Engineer: The target is a DUF3892 domain-containing protein from Mucilaginibacter: MAVLRQVSCVTKRNYYFDPHEIIKSFGGEYLGFPWELPDYMVLHYIKTGMEKYYVQYGGRKIKIVVASHNGKEYLKAETDDYSPDTLLALPDCDVLKVVR

The starting nanobody, numbered sequentially along its chain: QVQLVESGGGLVQAGGSLRLSCAASGSPISNYDVGWYRQAPGKQRELVAAIFPRIGINYADSVKGRFTISRDNAKNTVYLQMNSLKPGDTAVYYCNLKRPTDDDDSNYWGQGTQVTVSS

Here is the predicted structure of the unmutated complex.
Amino acid sequence: MAVLRQVSCVTKRNYYFDPHEIIKSFGGEYLGFPWELPDYMVLHYIKTGMEKYYVQYGGRKIKIVVASHNGKEYLKAETDDYSPDTLLALPDCDVLKVVR
Amino acid sequence: QVQLVESGGGLVQAGGSLRLSCAASGSPISNYDVGWYRQAPGKQRELVAAIFPRIGINYADSVKGRFTISRDNAKNTVYLQMNSLKPGDTAVYYCNLKRPTDDDDSNYWGQGTQVTVSS
């Protein structure tokens, strides 16, 4: 049974502009401790059933799911269309670490 | 149903060391977020150290560099190595296993083990 974790921040790649490829990492805070994982590890944990991830939006948990664009897998909120706009609206994880 | 039994507490002089153990039964600990909490009289229970599978190992600022959490999956046991103990570390220490899922929020506690650090 997969552990369910809240994502509350992302980091973005500097050199691209396609929204399907822009997110480099996913992170959040759990019990007061920050965490961050590269996109390929999040993808791996979802595909192997080890973890599930969600974003909190409008008081609701929205699952993060694997999607495909031009033969390449990426991650989006379940309610997003092609562009992962809900995820892209999250704060940058580096900003959340500034006071540590 | 998961049950947790802590051991290894006791009285120790400041600067000393203790190793706490938490033996789990009923489910493999590898499937859980594992943690050690402590509670001093009249204070709220606070998280001291945790292993969150796949996302990291974390410590409260007050114990960083002095305490080490670890686990032995074959023995189904969680440990807390406590070095350079201070009187402020005096508390009952509790082992905790958590696993939030779509269907359920598993959350198990032991009965606790007393640690007393004398000056």

Analyst: All structures and binding outcomes here come from computation, not measurement.

Engineer: Binder Asn58, in CDR2, lies against target Phe33. Would p.Asn58Phe strengthen binding?

Analyst: No, predicted binding stays about the same. The new ring meets the same Phe33 and apparently adds little.

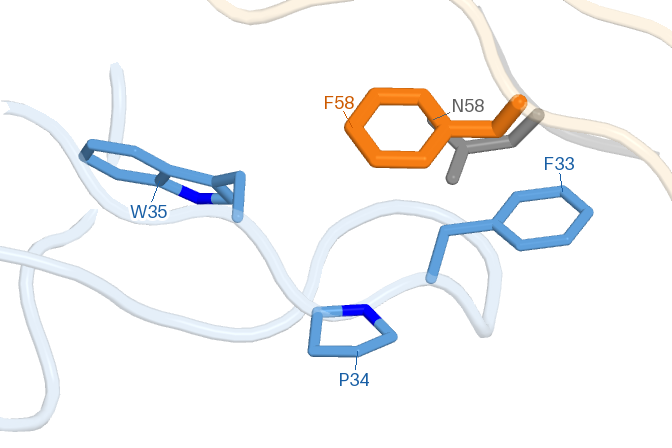
p.Asn58Phe near target Phe33, Pro34 and Trp35, with the old side chain gray, the new orange and target residues blue. The close-ups each come from a single predicted structure, whose polar contacts are dashed; the text counts only contacts that most of the models share.

Engineer: In CDR3, Asp102 rests on target Lys52 and forms a salt bridge with it. Is p.Asp102Glu worth pursuing?

Analyst: Not for binding, which is predicted to be essentially unchanged. Glutamate keeps the bridge, so either acid seems to serve.

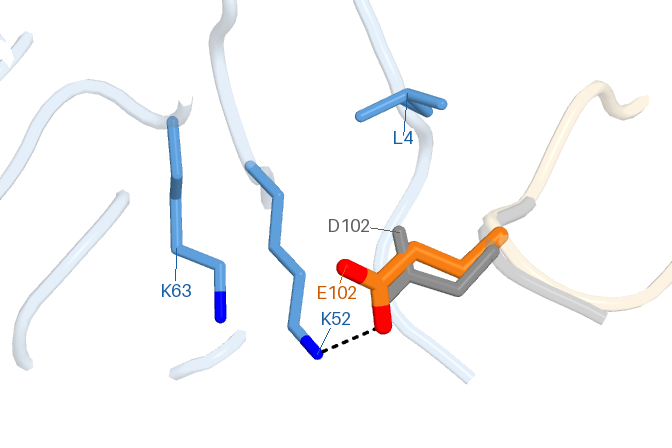
p.Asp102Glu near target Leu4, Lys52 and Lys63.

Engineer: In CDR2, Ile55 nestles against target Arg5, Tyr30, Trp35 and Leu37, while Tyr59 grazes Phe33. Does p.Ile55Tyr with p.Tyr59His improve on the reference, our best design so far?

Analyst: No, it is a large predicted step backward. His59 still grazes Phe33. Tyr55 gains hydrogen bonds to target Glu51 and Tyr53 but leaves Tyr30, and binder Pro53 loses its backbone hydrogen bond to Arg5. The bulkier ring may displace the loop, though either change could contribute.

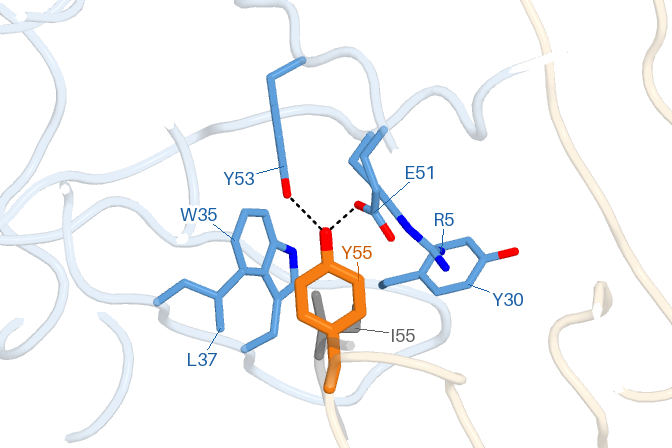
p.Ile55Tyr among target Arg5, Tyr30, Trp35, Leu37, Glu51 and Tyr53.

Engineer: CDR2's Arg54 touches target Tyr45, hydrogen-bonds to Met50's backbone and pairs with Glu51. CDR3's Pro100 touches target Val3 and bonds to Leu4, backbone to backbone. Would p.Arg54Ile with p.Pro100Arg strengthen binding?

Analyst: No, predicted binding weakens sharply, and no reliable complex emerges. Losing the Glu51 salt bridge is a plausible cause, but this round cannot separate the changes.

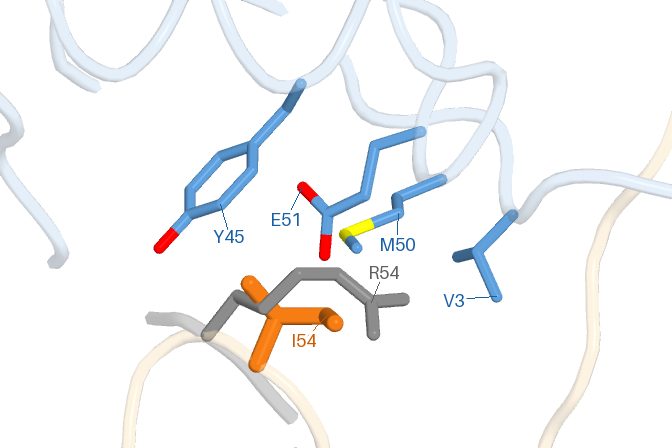
p.Arg54Ile near target Val3, Tyr45, Met50 and Glu51.

Engineer: CDR1's Asp33 forms a salt bridge with target Arg5 and a hydrogen bond with Tyr30. CDR3's Thr101 touches target Met1. Is p.Asp33Asn with p.Thr101Ser worth pursuing?

Analyst: No, it is predicted to bind far worse, with its placement uncertain. Asparagine removes the charge facing Arg5 and serine removes a methyl group; either may matter.

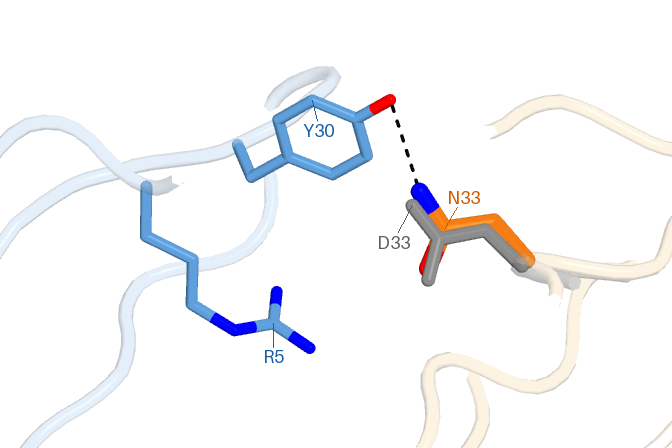
p.Asp33Asn near target Arg5 and Tyr30.

Engineer: Does p.Asp33Pro alone, replacing that same partner of Arg5 and Tyr30, improve on the reference?

Analyst: No, the prediction is far worse, without a trustworthy pose. Proline, like asparagine, lacks the carboxylate, suggesting the acid matters, though it may also distort the backbone.

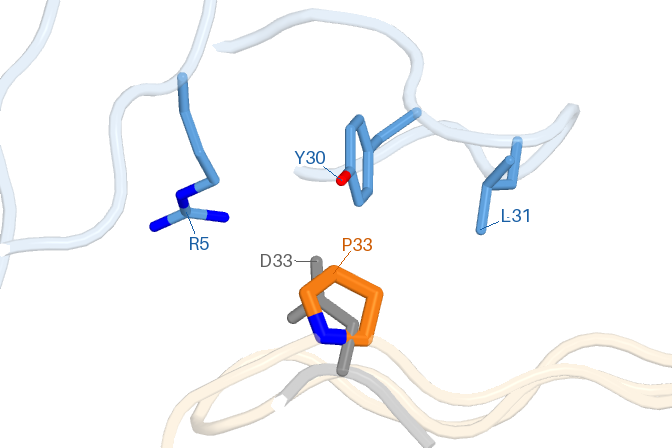
p.Asp33Pro near target Arg5, Tyr30 and Leu31.

Engineer: CDR1's Asn31 only brushes target Val3. Would p.Asn31Met strengthen binding?

Analyst: No, computed binding stays about level. Methionine finds no lasting partner, so the position looks peripheral. Binder Arg99 gains a hydrogen bond to target Met1's backbone, without evident benefit.

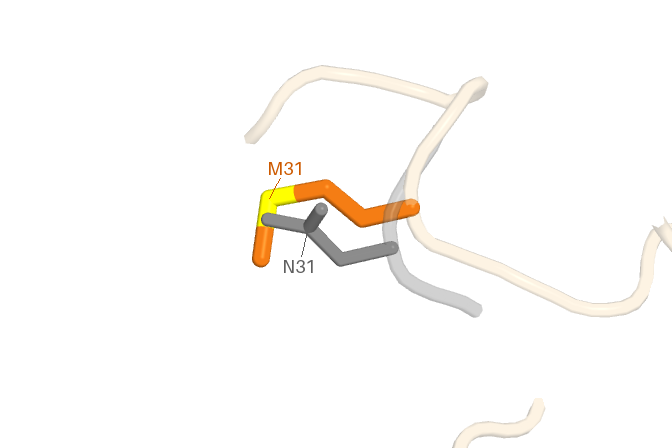
p.Asn31Met, with no target residue close enough to draw.

Engineer: In CDR2, Pro53 has its backbone bond to target Arg5, and Arg54 its bridge to Glu51. Is p.Pro53Lys with p.Arg54His worth pursuing?

Analyst: No, it is expected to bind far worse, and no convincing pose appears. Lysine may loosen the loop and bring positive charge near Arg5, while mostly neutral histidine is a poor salt-bridge partner.

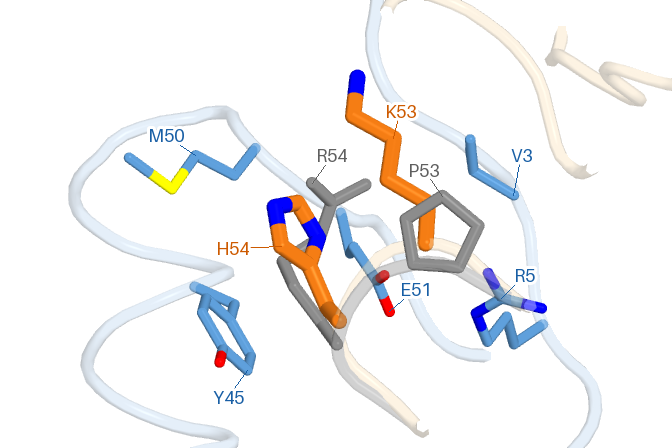
p.Arg54His and p.Pro53Lys near target Val3, Arg5, Tyr45, Met50 and Glu51.

Engineer: Ile55 sits among target Arg5, Tyr30, Trp35 and Leu37, and Asp102 pairs with Lys52. Does p.Ile55Arg with p.Asp102Ala improve on the reference?

Analyst: No, it is a major predicted setback, with no dependable pose. A long cation probably suits that largely hydrophobic patch poorly, and alanine cannot pair with Lys52. Their shares are unresolved.

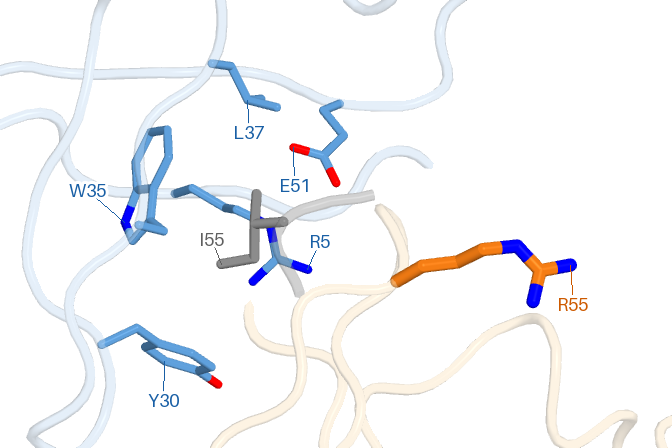
p.Ile55Arg laid onto the reference pose, near target Arg5, Tyr30, Trp35, Leu37 and Glu51.

Engineer: Thr101 leans on target Met1. Would p.Thr101Arg strengthen binding?

Analyst: No, modelled binding weakens. Arginine still touches Met1, but binder Arg99 comes away from target Val3, so the longer, charged side chain may unsettle CDR3.

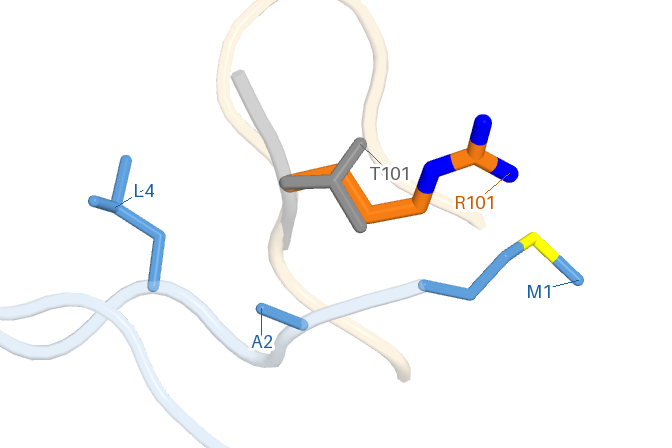
p.Thr101Arg near target Met1, Ala2 and Leu4.

Engineer: Arg54 pairs with target Glu51, while CDR3's Lys98 skims Tyr30 and Leu31. Is p.Arg54Glu with p.Lys98Arg worth pursuing?

Analyst: No, it is predicted to bind much worse and cannot be placed with confidence. Glutamate would face Glu51 with like charge, a likely penalty, although Arg98 may contribute.

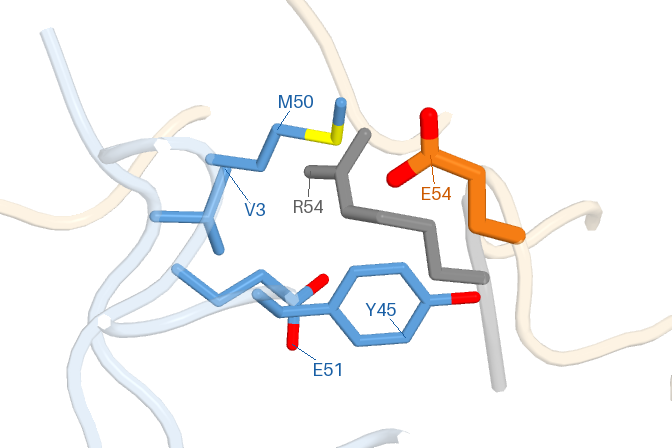
p.Arg54Glu laid onto the reference pose, near target Val3, Tyr45, Met50 and Glu51.

Engineer: Asp102 pairs with target Lys52, and CDR3's Ser106 has no consistent partner. Does p.Asp102Glu with p.Ser106Tyr improve on the reference?

Analyst: Yes, it is a predicted improvement and becomes the reference. Glu102 bridges to target Lys52 and Lys63, while binder Arg99 and Asp103 gain contact with Met1. Since p.Asp102Glu alone makes little difference, Tyr106 or the combination seems responsible. Tyr106 has no stable target contact, so its role is unexplained.

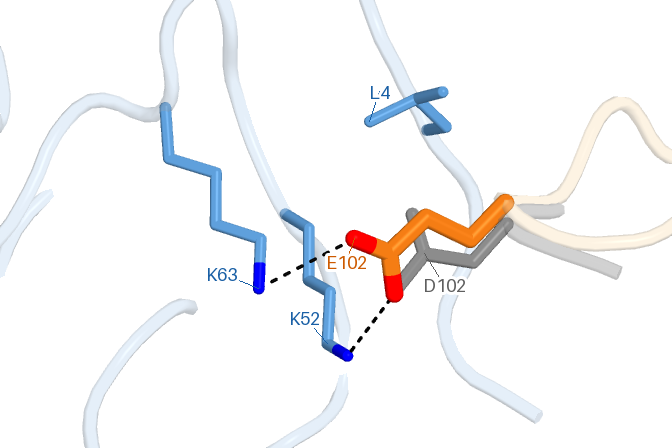
p.Asp102Glu beside target Leu4, Lys52 and Lys63.

Engineer: CDR2's Phe52 lies across target Tyr30, Leu31 and Phe33. Would p.Phe52Ile strengthen binding?

Analyst: Yes, predicted binding gets stronger, and this becomes the reference. Isoleucine keeps only Tyr30, and binder Pro100 loses touch with Val3. The contacts don't explain the gain; perhaps a smaller hydrophobic side chain fits more comfortably.

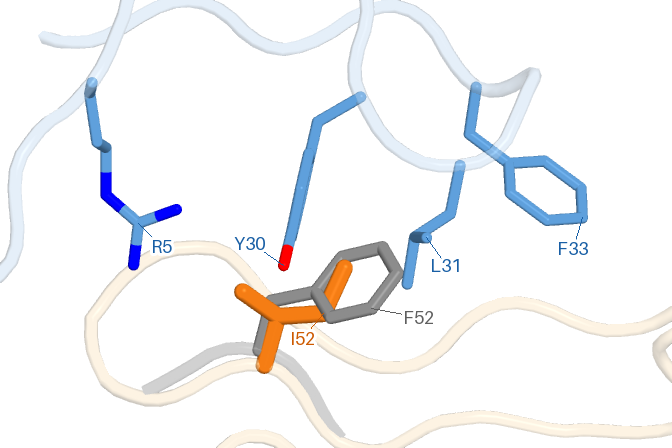
p.Phe52Ile near target Arg5, Tyr30, Leu31 and Phe33.

Engineer: Lys98 now rests on target Leu31, and Pro100 retains its backbone bond to Leu4. Is p.Lys98Leu with p.Pro100Ile worth pursuing?

Analyst: Yes, it is predicted to bind better, and both changes join the reference. Ile100 keeps the Leu4 bond and reaches target Tyr30, Leu98 lightly touches Tyr30 and Leu31, and Glu102 lets go of Lys63. Nonpolar side chains plausibly suit this hydrophobic surface, but neither change earns sole credit.

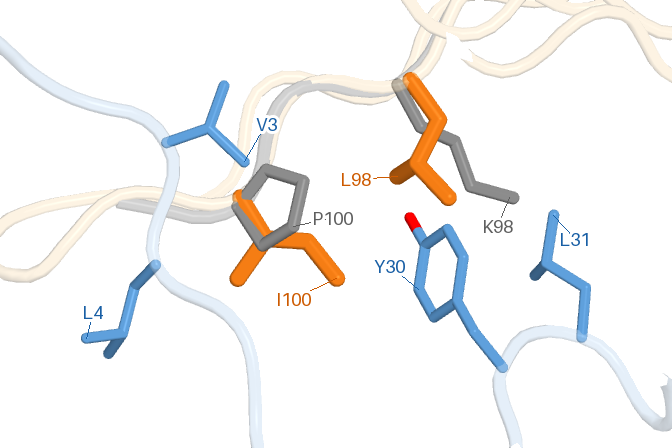
p.Pro100Ile and p.Lys98Leu near target Val3, Leu4, Tyr30 and Leu31.

Engineer: Ile55 now contacts target Arg5, Trp35 and Leu37. Does p.Ile55Trp improve on the reference?

Analyst: No, predicted binding falls steeply. Tryptophan keeps those neighbors and adds Tyr30 and a hydrogen bond to Glu51, while binder Asp103 loses Met1. Added contact doesn't explain a loss, but the tyrosine and arginine variants also suggest limited room here.

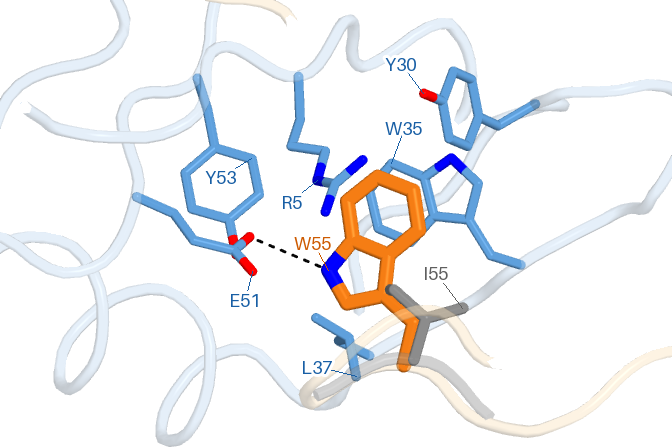
p.Ile55Trp among target Arg5, Tyr30, Trp35, Leu37, Glu51 and Tyr53.

Engineer: Arg54 touches target Tyr45 and Met50 and pairs with Glu51, while Ile100 meets Leu4 and Tyr30. Would p.Arg54His with p.Ile100Val strengthen binding?

Analyst: No, it is predicted to weaken. His54 keeps those neighbors but trades the salt bridge for a hydrogen bond. The shorter Val100 holds the backbone bond but misses Tyr30. Either loss could be responsible.

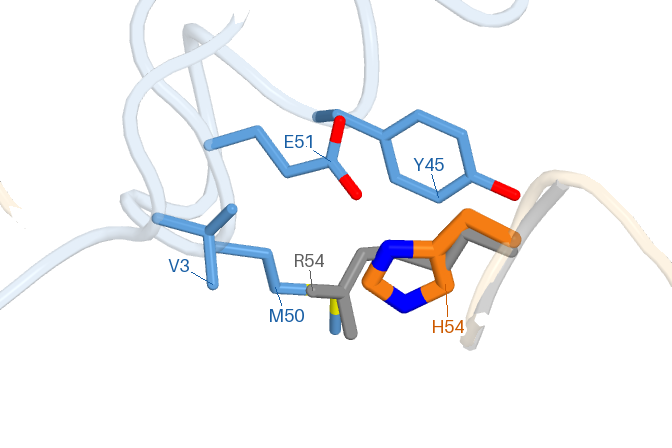
p.Arg54His near target Val3, Tyr45, Met50 and Glu51.

Engineer: Which design is best overall?

Analyst: The one carrying p.Phe52Ile, p.Lys98Leu, p.Pro100Ile, p.Asp102Glu and p.Ser106Tyr. It is predicted to bind far better than the start, with a confidently modelled interface: QVQLVESGGGLVQAGGSLRLSCAASGSPISNYDVGWYRQAPGKQRELVAAIIPRIGINYADSVKGRFTISRDNAKNTVYLQMNSLKPGDTAVYYCNLLRITEDDDYNYWGQGTQVTVSS

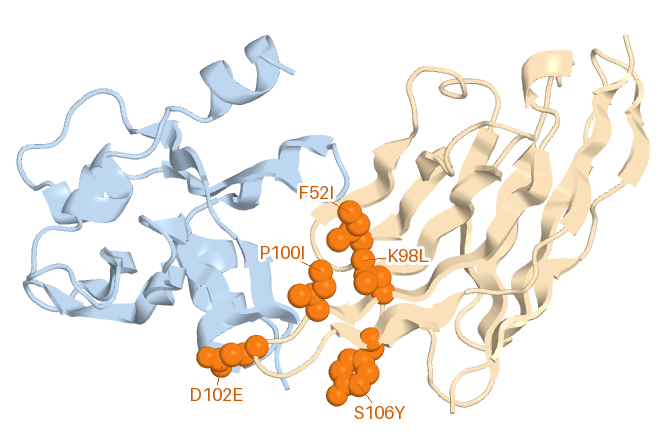
The whole final complex, target pale blue and binder pale orange, with side chains that differ from the start as orange spheres.

Engineer: What does this target want from a binder?

Analyst: The predictions favor moderately sized aliphatic side chains on its hydrophobic strand surface: binder Ile52 and Ile100 against target Tyr30, Leu98 nearby, and Ile55 against Arg5, Trp35 and Leu37. CDR3 also holds the target's N-terminal stretch, including the backbone bond from position 100 to Leu4.

Around that core, they favor binder Arg54 facing target Glu51, an acid at 102 facing Lys52, and Asp33, which still hydrogen-bonds to Tyr30 although its Arg5 salt bridge is absent from the final model. Tyr106 is worth keeping, for unclear reasons.

They disfavor bulky residues at 55, proline at 33 and arginine at 101. Every variant replacing Arg54 also fares worse, though always alongside another change. Extra contacts alone are a poor guide to predicted binding.